Substitutions in an antibody against a phage-associated protein

A helical tryptophan is the landmark of this site on a phage-associated protein, with nonpolar side chains on one side and acidic ones on the other. The binder was an antibody Fv.

Target sequence: MKIDYINFFEQVVPDWMRESNVKMQEVGFNTEAYWQWANQSIVAICEKYGNDSLINGQFHLIWEWLEDKANGG

Starting heavy and light variable domains: VH: QVQLVQSGAEVKKPGSSVKVSCKASGGYGFGLFAIISWVRQAPGQGLEWMGGIFLFLQEANYAQKFQGRVTITADESTSTAYMELSSLRSEDTAVYYCARSRIKYGMDVWGQGTTVTVSS VL: DIQMTQSPSSVSTSVGDRVTITCRASQDISNYLAWYQQKPGKAPKLLIYDATSLKSGVPSRFSGSGSGTDFTLTISTLQPEDFATYYCQQDYNDVLTFGGGTKVDIK

The structures were predicted, and every binding outcome was computed from them rather than measured. H: and L: mark the antibody's heavy and light chains, each numbered sequentially, and unprefixed residues belong to the target. Each variant was compared with its parent, the best design so far.

At the start, H:Leu32 and H:Phe33 in CDR-H1 both lay against the tryptophan, Trp63, while H:Tyr28 packed nearby. H:Phe56 in CDR-H2 rested on Cys46 and Asn56. In CDR-H3, H:Arg100 and H:Arg102 formed salt bridges with Glu67.

With the parent as the baseline, H:Tyr28→Asp sharply lowered predicted affinity. The tyrosine had packed against Trp35 and Glu67 and hydrogen-bonded to Asn71, whereas the variant could not be placed reliably. Aspartate lacks the ring, and its charge was presumably unwelcome beside Glu67.

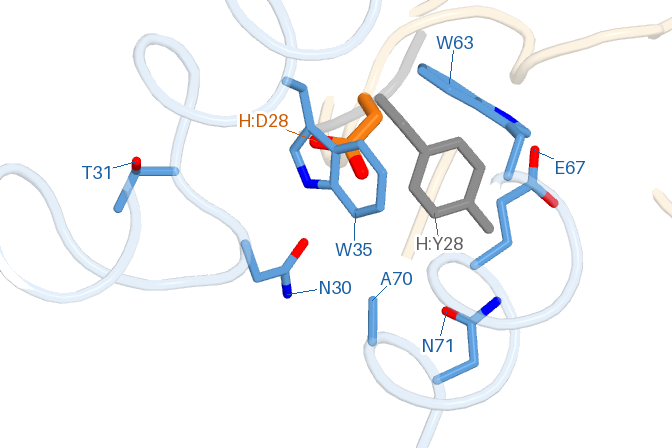
H:Tyr28→Asp laid onto the parent's pose near Trp35, Glu67 and Asn71, with the old side chain gray, the new one orange and target residues blue. Throughout, dashed lines are the polar contacts of just the one model drawn; the description keeps to bonds found in a majority of the models.

The H:Leu32→Tyr/H:Phe33→Tyr variant may well bind far less tightly, according to the prediction. The leucine had touched Asn39, Ile42 and Trp63, and the phenylalanine Phe59, His60 and Trp63. No dependable pose emerged. Added bulk or hydroxyl groups may have suited this largely nonpolar surface poorly, but neither substitution could be blamed individually.

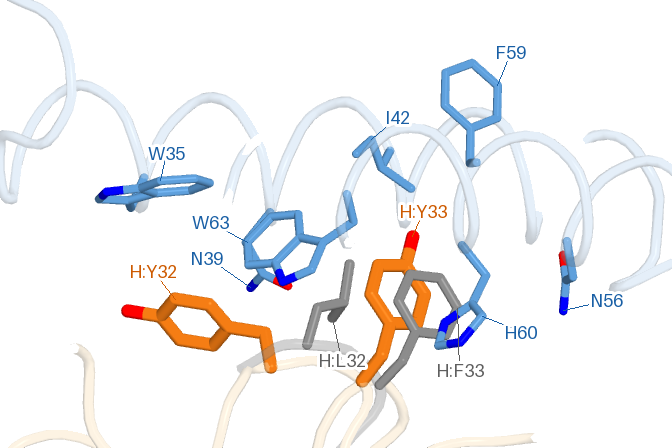
H:Leu32→Tyr/H:Phe33→Tyr with Ile42, Phe59, His60 and Trp63.

Relative to the parent, H:Leu57→Tyr was predicted to bind better. This CDR-H2 leucine had made no steady contact, but tyrosine hydrogen-bonded to Asn56, its longer, polar side chain apparently reaching a partner that leucine could not use. H:Tyr28 also gained packing against Ala70, and H:Arg102 a hydrogen bond to the backbone of Glu64. This variant became the parent.

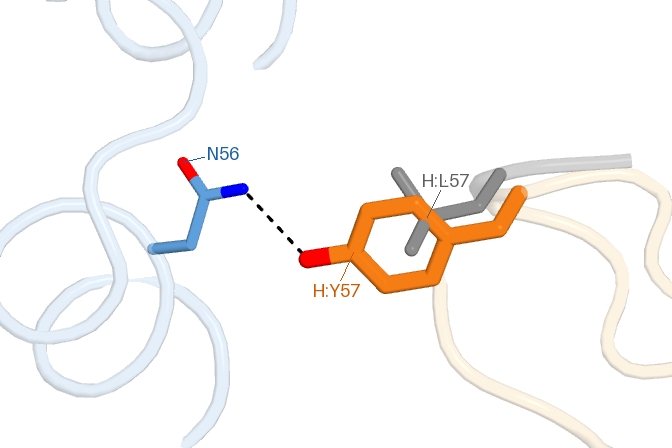
H:Leu57→Tyr with Asn56.

The L:Ser53→Thr form was expected to grip the target about as tightly as the parent. Neither side chain at this CDR-L2 position steadily touched the target, so the added methyl group probably had little to act on. Serine was retained.

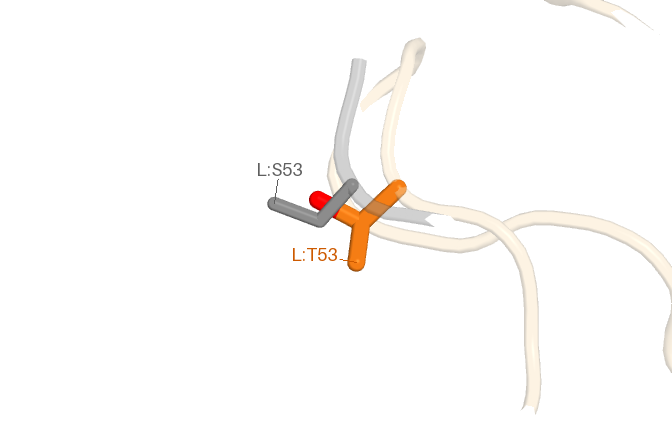
L:Ser53→Thr, with no target residue close enough to be drawn.

H:Leu32→Ile lowered computed affinity. In this parent the leucine reached Val43 as well as Asn39, Ile42 and Trp63, and isoleucine kept all but Val43. Since these side chains are isomers, shape was the likely cause: isoleucine branches closer to the backbone.

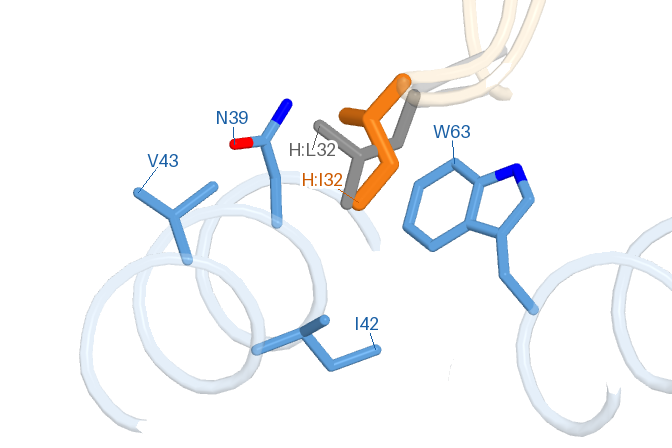
H:Leu32→Ile with Asn39, Ile42, Val43 and Trp63.

Taken alone, H:Tyr28→Thr gave a variant that was modelled as binding much less tightly. Threonine touched Trp35, Glu67 and Trp63, but lost Ala70 and the hydrogen bond to Asn71. Its hydroxyl apparently sat too near the backbone to replace that of tyrosine. New contacts from H:Arg102, a salt bridge with Glu64 and packing against Glu67, did not compensate.

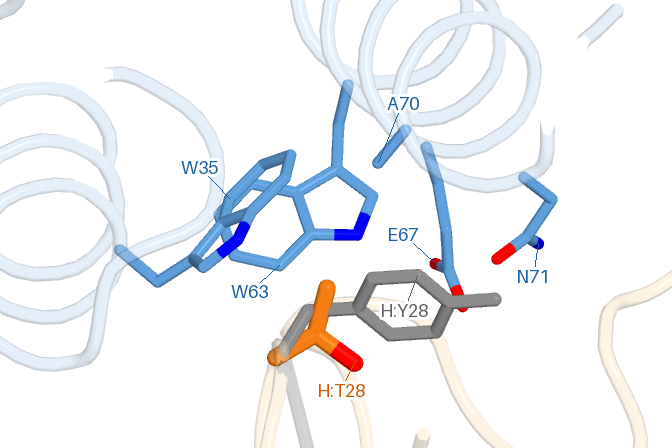
H:Tyr28→Thr with Trp35, Trp63, Glu67, Ala70 and Asn71.

H:Arg102→Tyr probably bound far worse than the parent, judging by the model. Tyrosine packed against Glu64 and Glu67 and hydrogen-bonded to the latter, but gave up the salt bridges with Glu67 and Asp68 and the bond to the Glu64 backbone. H:Tyr28 also lost Ala70, and H:Leu32 lost Val43. A neutral ring seemed a poor replacement for positive charge in this acidic patch.

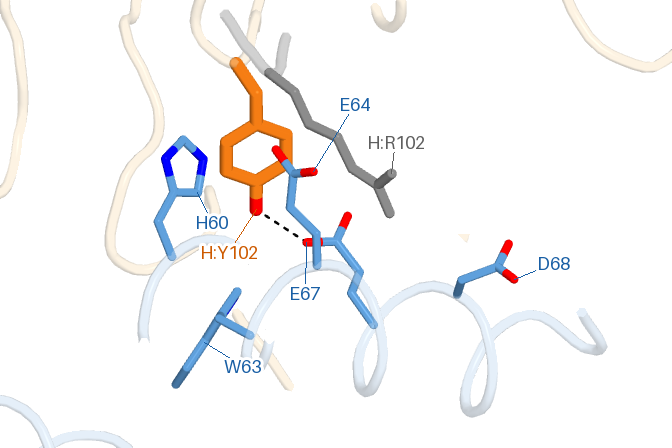
H:Arg102→Tyr with Glu64, Glu67 and Asp68.

The H:Leu32→Pro/H:Phe56→Gly form had a much weaker predicted grip. Proline kept Asn39 and Trp63 but not Ile42 or Val43, while glycine left Cys46 and only grazed Asn51. H:Tyr28 gained packing against Trp63 and a hydrogen bond to Glu67, but H:Arg102 lost its bond to the Glu64 backbone. Both substitutions removed nonpolar surface, and their effects could not be separated.

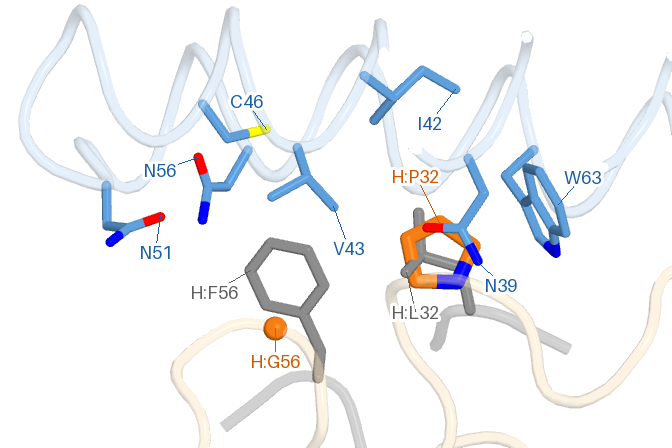
H:Leu32→Pro/H:Phe56→Gly with Ile42, Val43, Cys46, Asn51 and Trp63.

Against the same parent, H:Leu32→Gln/H:Phe33→Thr greatly reduced predicted affinity. Both original side chains had packed against Trp63, and the variant's position on the target was uncertain. Making the pair polar plausibly weakened the hydrophobic center of the interface.

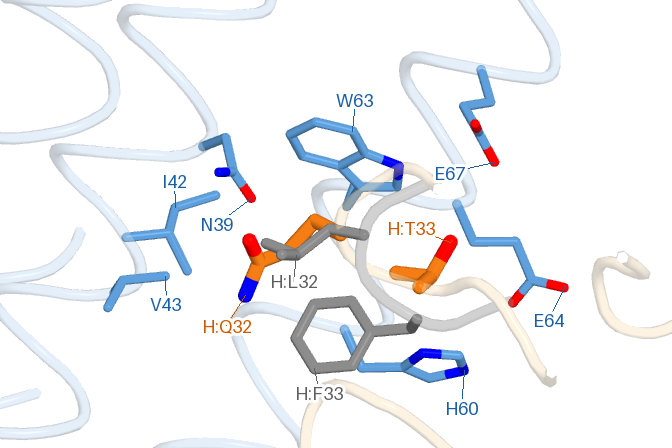
H:Leu32→Gln/H:Phe33→Thr with Ile42, Val43, His60 and Trp63.

The H:Tyr28→Leu/H:Leu32→His variant was likewise expected to bind far less tightly. Without a trustworthy pose, its contacts offered no explanation. Chemically, leucine could not reproduce the hydrogen bond to Asn71, and histidine brought a polar ring to the position that had faced Ile42 and Val43.

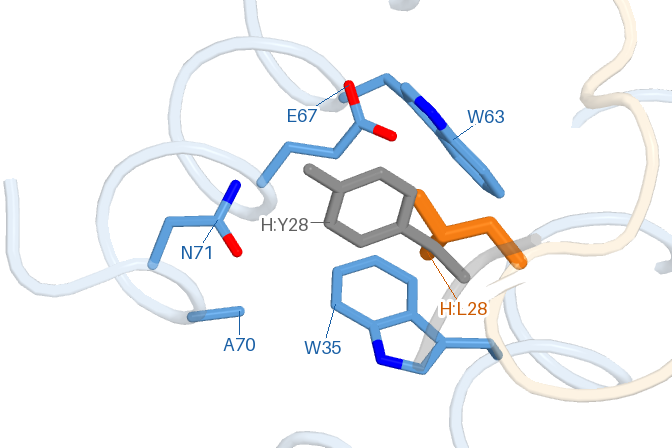
The H:Tyr28→Leu substitution with Trp35, Glu67, Ala70 and Asn71.

Relative to the parent, H:Tyr28→Lys was computed to bind far worse. Lysine still lay against Trp35 and Glu67 but, like threonine, missed Ala70 and Asn71, while H:Arg102 again added a salt bridge with Glu64 and packing against Glu67. With both a negative and a positive side chain faring badly here, the position seemed to depend on the ring and reach of tyrosine more than on charge.

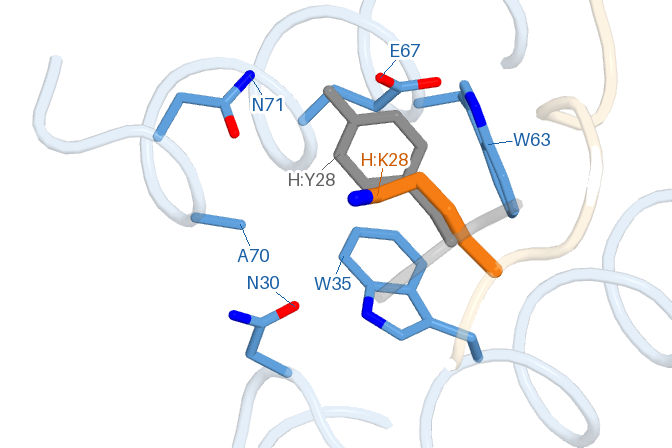
H:Tyr28→Lys with Trp35, Glu67, Ala70 and Asn71.

The H:Phe56→Pro form gripped the target far less tightly in the prediction. Phenylalanine had covered Cys46, and the variant had no well-defined placement. Proline removed the aromatic ring and may also have distorted CDR-H2, directly beside H:Tyr57.

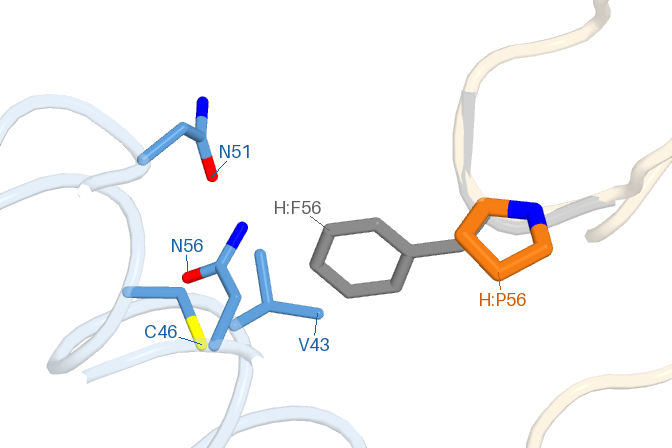
H:Phe56→Pro laid onto the parent's pose near Val43, Cys46, Asn51 and Asn56.

With the parent as the baseline, H:Tyr28→Phe/H:Leu32→Gly caused a large fall in computed affinity. The complex could not be modelled with confidence. Phenylalanine lacked the hydroxyl for bonding to Asn71, but glycine simultaneously removed a whole side chain from beside Trp63, so the value of that hydroxyl alone remained unknown.

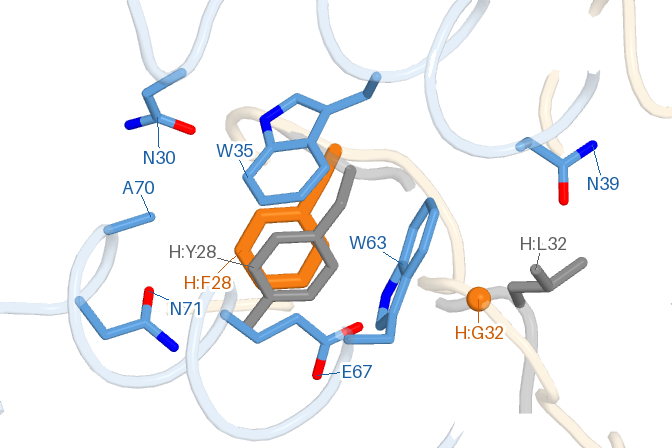
H:Tyr28→Phe/H:Leu32→Gly with Trp35, Asn39, Trp63 and Asn71.

The H:Tyr28→Asp/H:Leu32→Phe variant may well bind much more weakly, the prediction suggested. No reliable arrangement replaced the parent's packing against Trp35 and Trp63. The aspartate alone had given a similar result in the starting design, so this variant said little about phenylalanine at H:32.

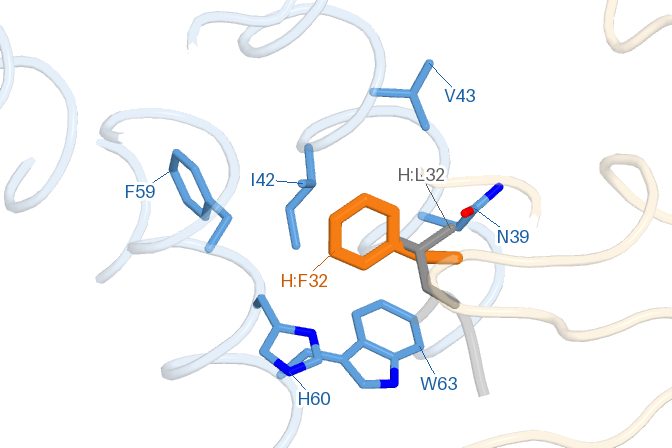
The H:Leu32→Phe substitution with Ile42, Val43, Phe59 and Trp63.

H:Ile103→Val/H:Tyr105→Lys was predicted to bind better than the parent. In CDR-H3, valine only brushed His60, as isoleucine had, and neither residue at H:105 made steady contact. H:Tyr28 gained packing against Asn71, but the contacts did not readily explain the improvement. Lysine may have complemented the acidic target from a distance, or the loop may have settled differently. Both substitutions passed into the new parent, with neither credited alone.

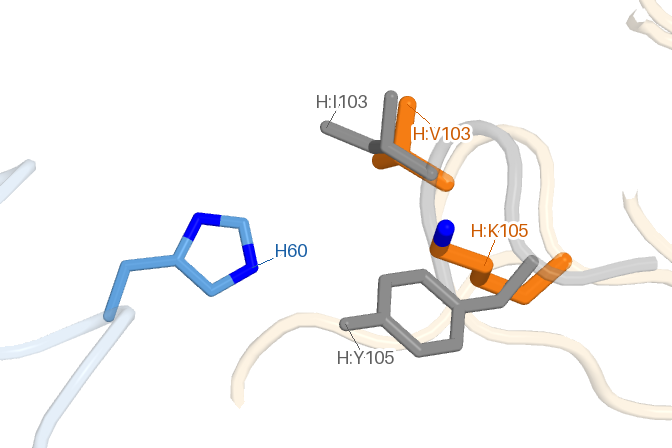
H:Ile103→Val/H:Tyr105→Lys with His60.

The H:Leu32→Val form was expected to hold the target less tightly. Valine kept Asn39 and Trp63 but lost Ile42 and Val43. Like isoleucine, it branches near the backbone, and both results suggested that the shape of leucine was needed to reach Val43.

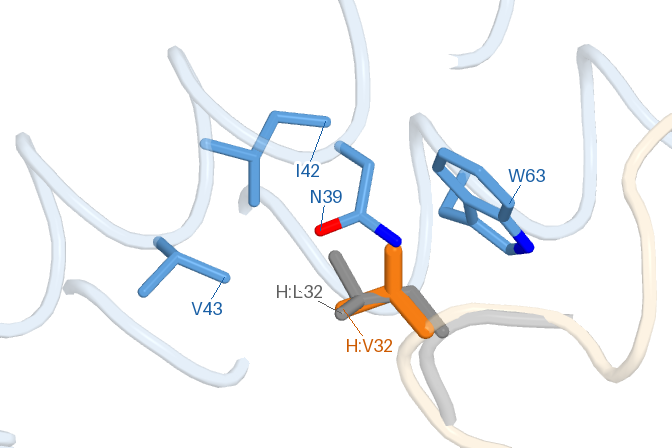
H:Leu32→Val with Asn39, Ile42, Val43 and Trp63.

H:Phe30→Leu kept predicted affinity near the parent's baseline. Although it lay in CDR-H1, this position made no steady target contact with either side chain, which probably explained its tolerance. H:Tyr57 gained packing against Asn51 without evident benefit, and phenylalanine was retained.

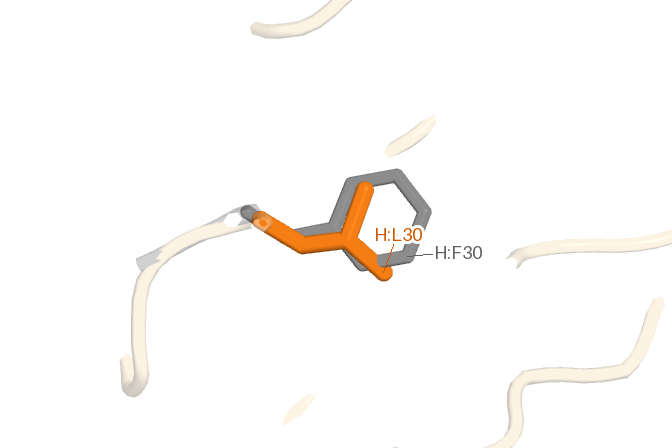
H:Phe30→Leu, with no target residue near enough to appear.

The best design overall therefore carried H:Leu57→Tyr/H:Ile103→Val/H:Tyr105→Lys. It was predicted to bind far better than the starting design, with a confidently modelled interface.

Final sequence: VH: QVQLVQSGAEVKKPGSSVKVSCKASGGYGFGLFAIISWVRQAPGQGLEWMGGIFLFYQEANYAQKFQGRVTITADESTSTAYMELSSLRSEDTAVYYCARSRVKKGMDVWGQGTTVTVSS VL: DIQMTQSPSSVSTSVGDRVTITCRASQDISNYLAWYQQKPGKAPKLLIYDATSLKSGVPSRFSGSGSGTDFTLTISTLQPEDFATYYCQQDYNDVLTFGGGTKVDIK

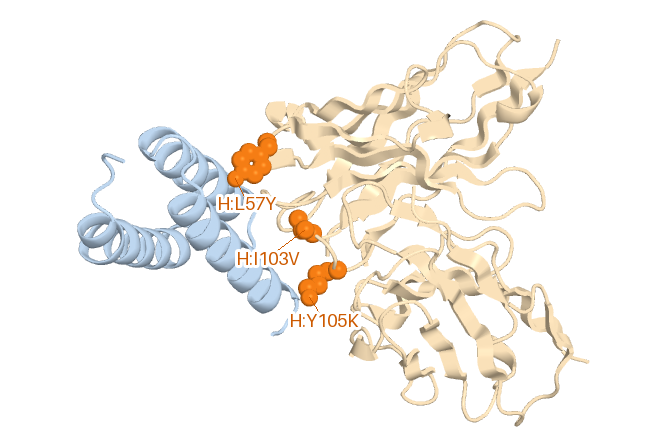
The final complex, with the target pale blue, the binder pale orange and side chains that differ from the start as orange spheres.

The predictions favored a heavy-chain interface built around Trp63. They preferred leucine at H:32, reaching Ile42 and Val43, and tyrosine at H:28, spanning Trp35 to Asn71. Phenylalanine remained at H:33 against Phe59, His60 and Trp63, although it was never varied alone. In CDR-H2 they favored a ring at H:56 over Cys46 and a tyrosine at H:57 bonded to Asn56. The acidic patch of Glu64, Glu67 and Asp68 suited arginine at H:102, supported by the unvaried H:Arg100, while valine at H:103 and lysine at H:105 were favored as a pair. The predictions argued against short or charged side chains at H:28, branching near the backbone at H:32, polar replacements of H:32 and H:33 together, proline at H:56 and exchanging the charge at H:102 for a neutral ring.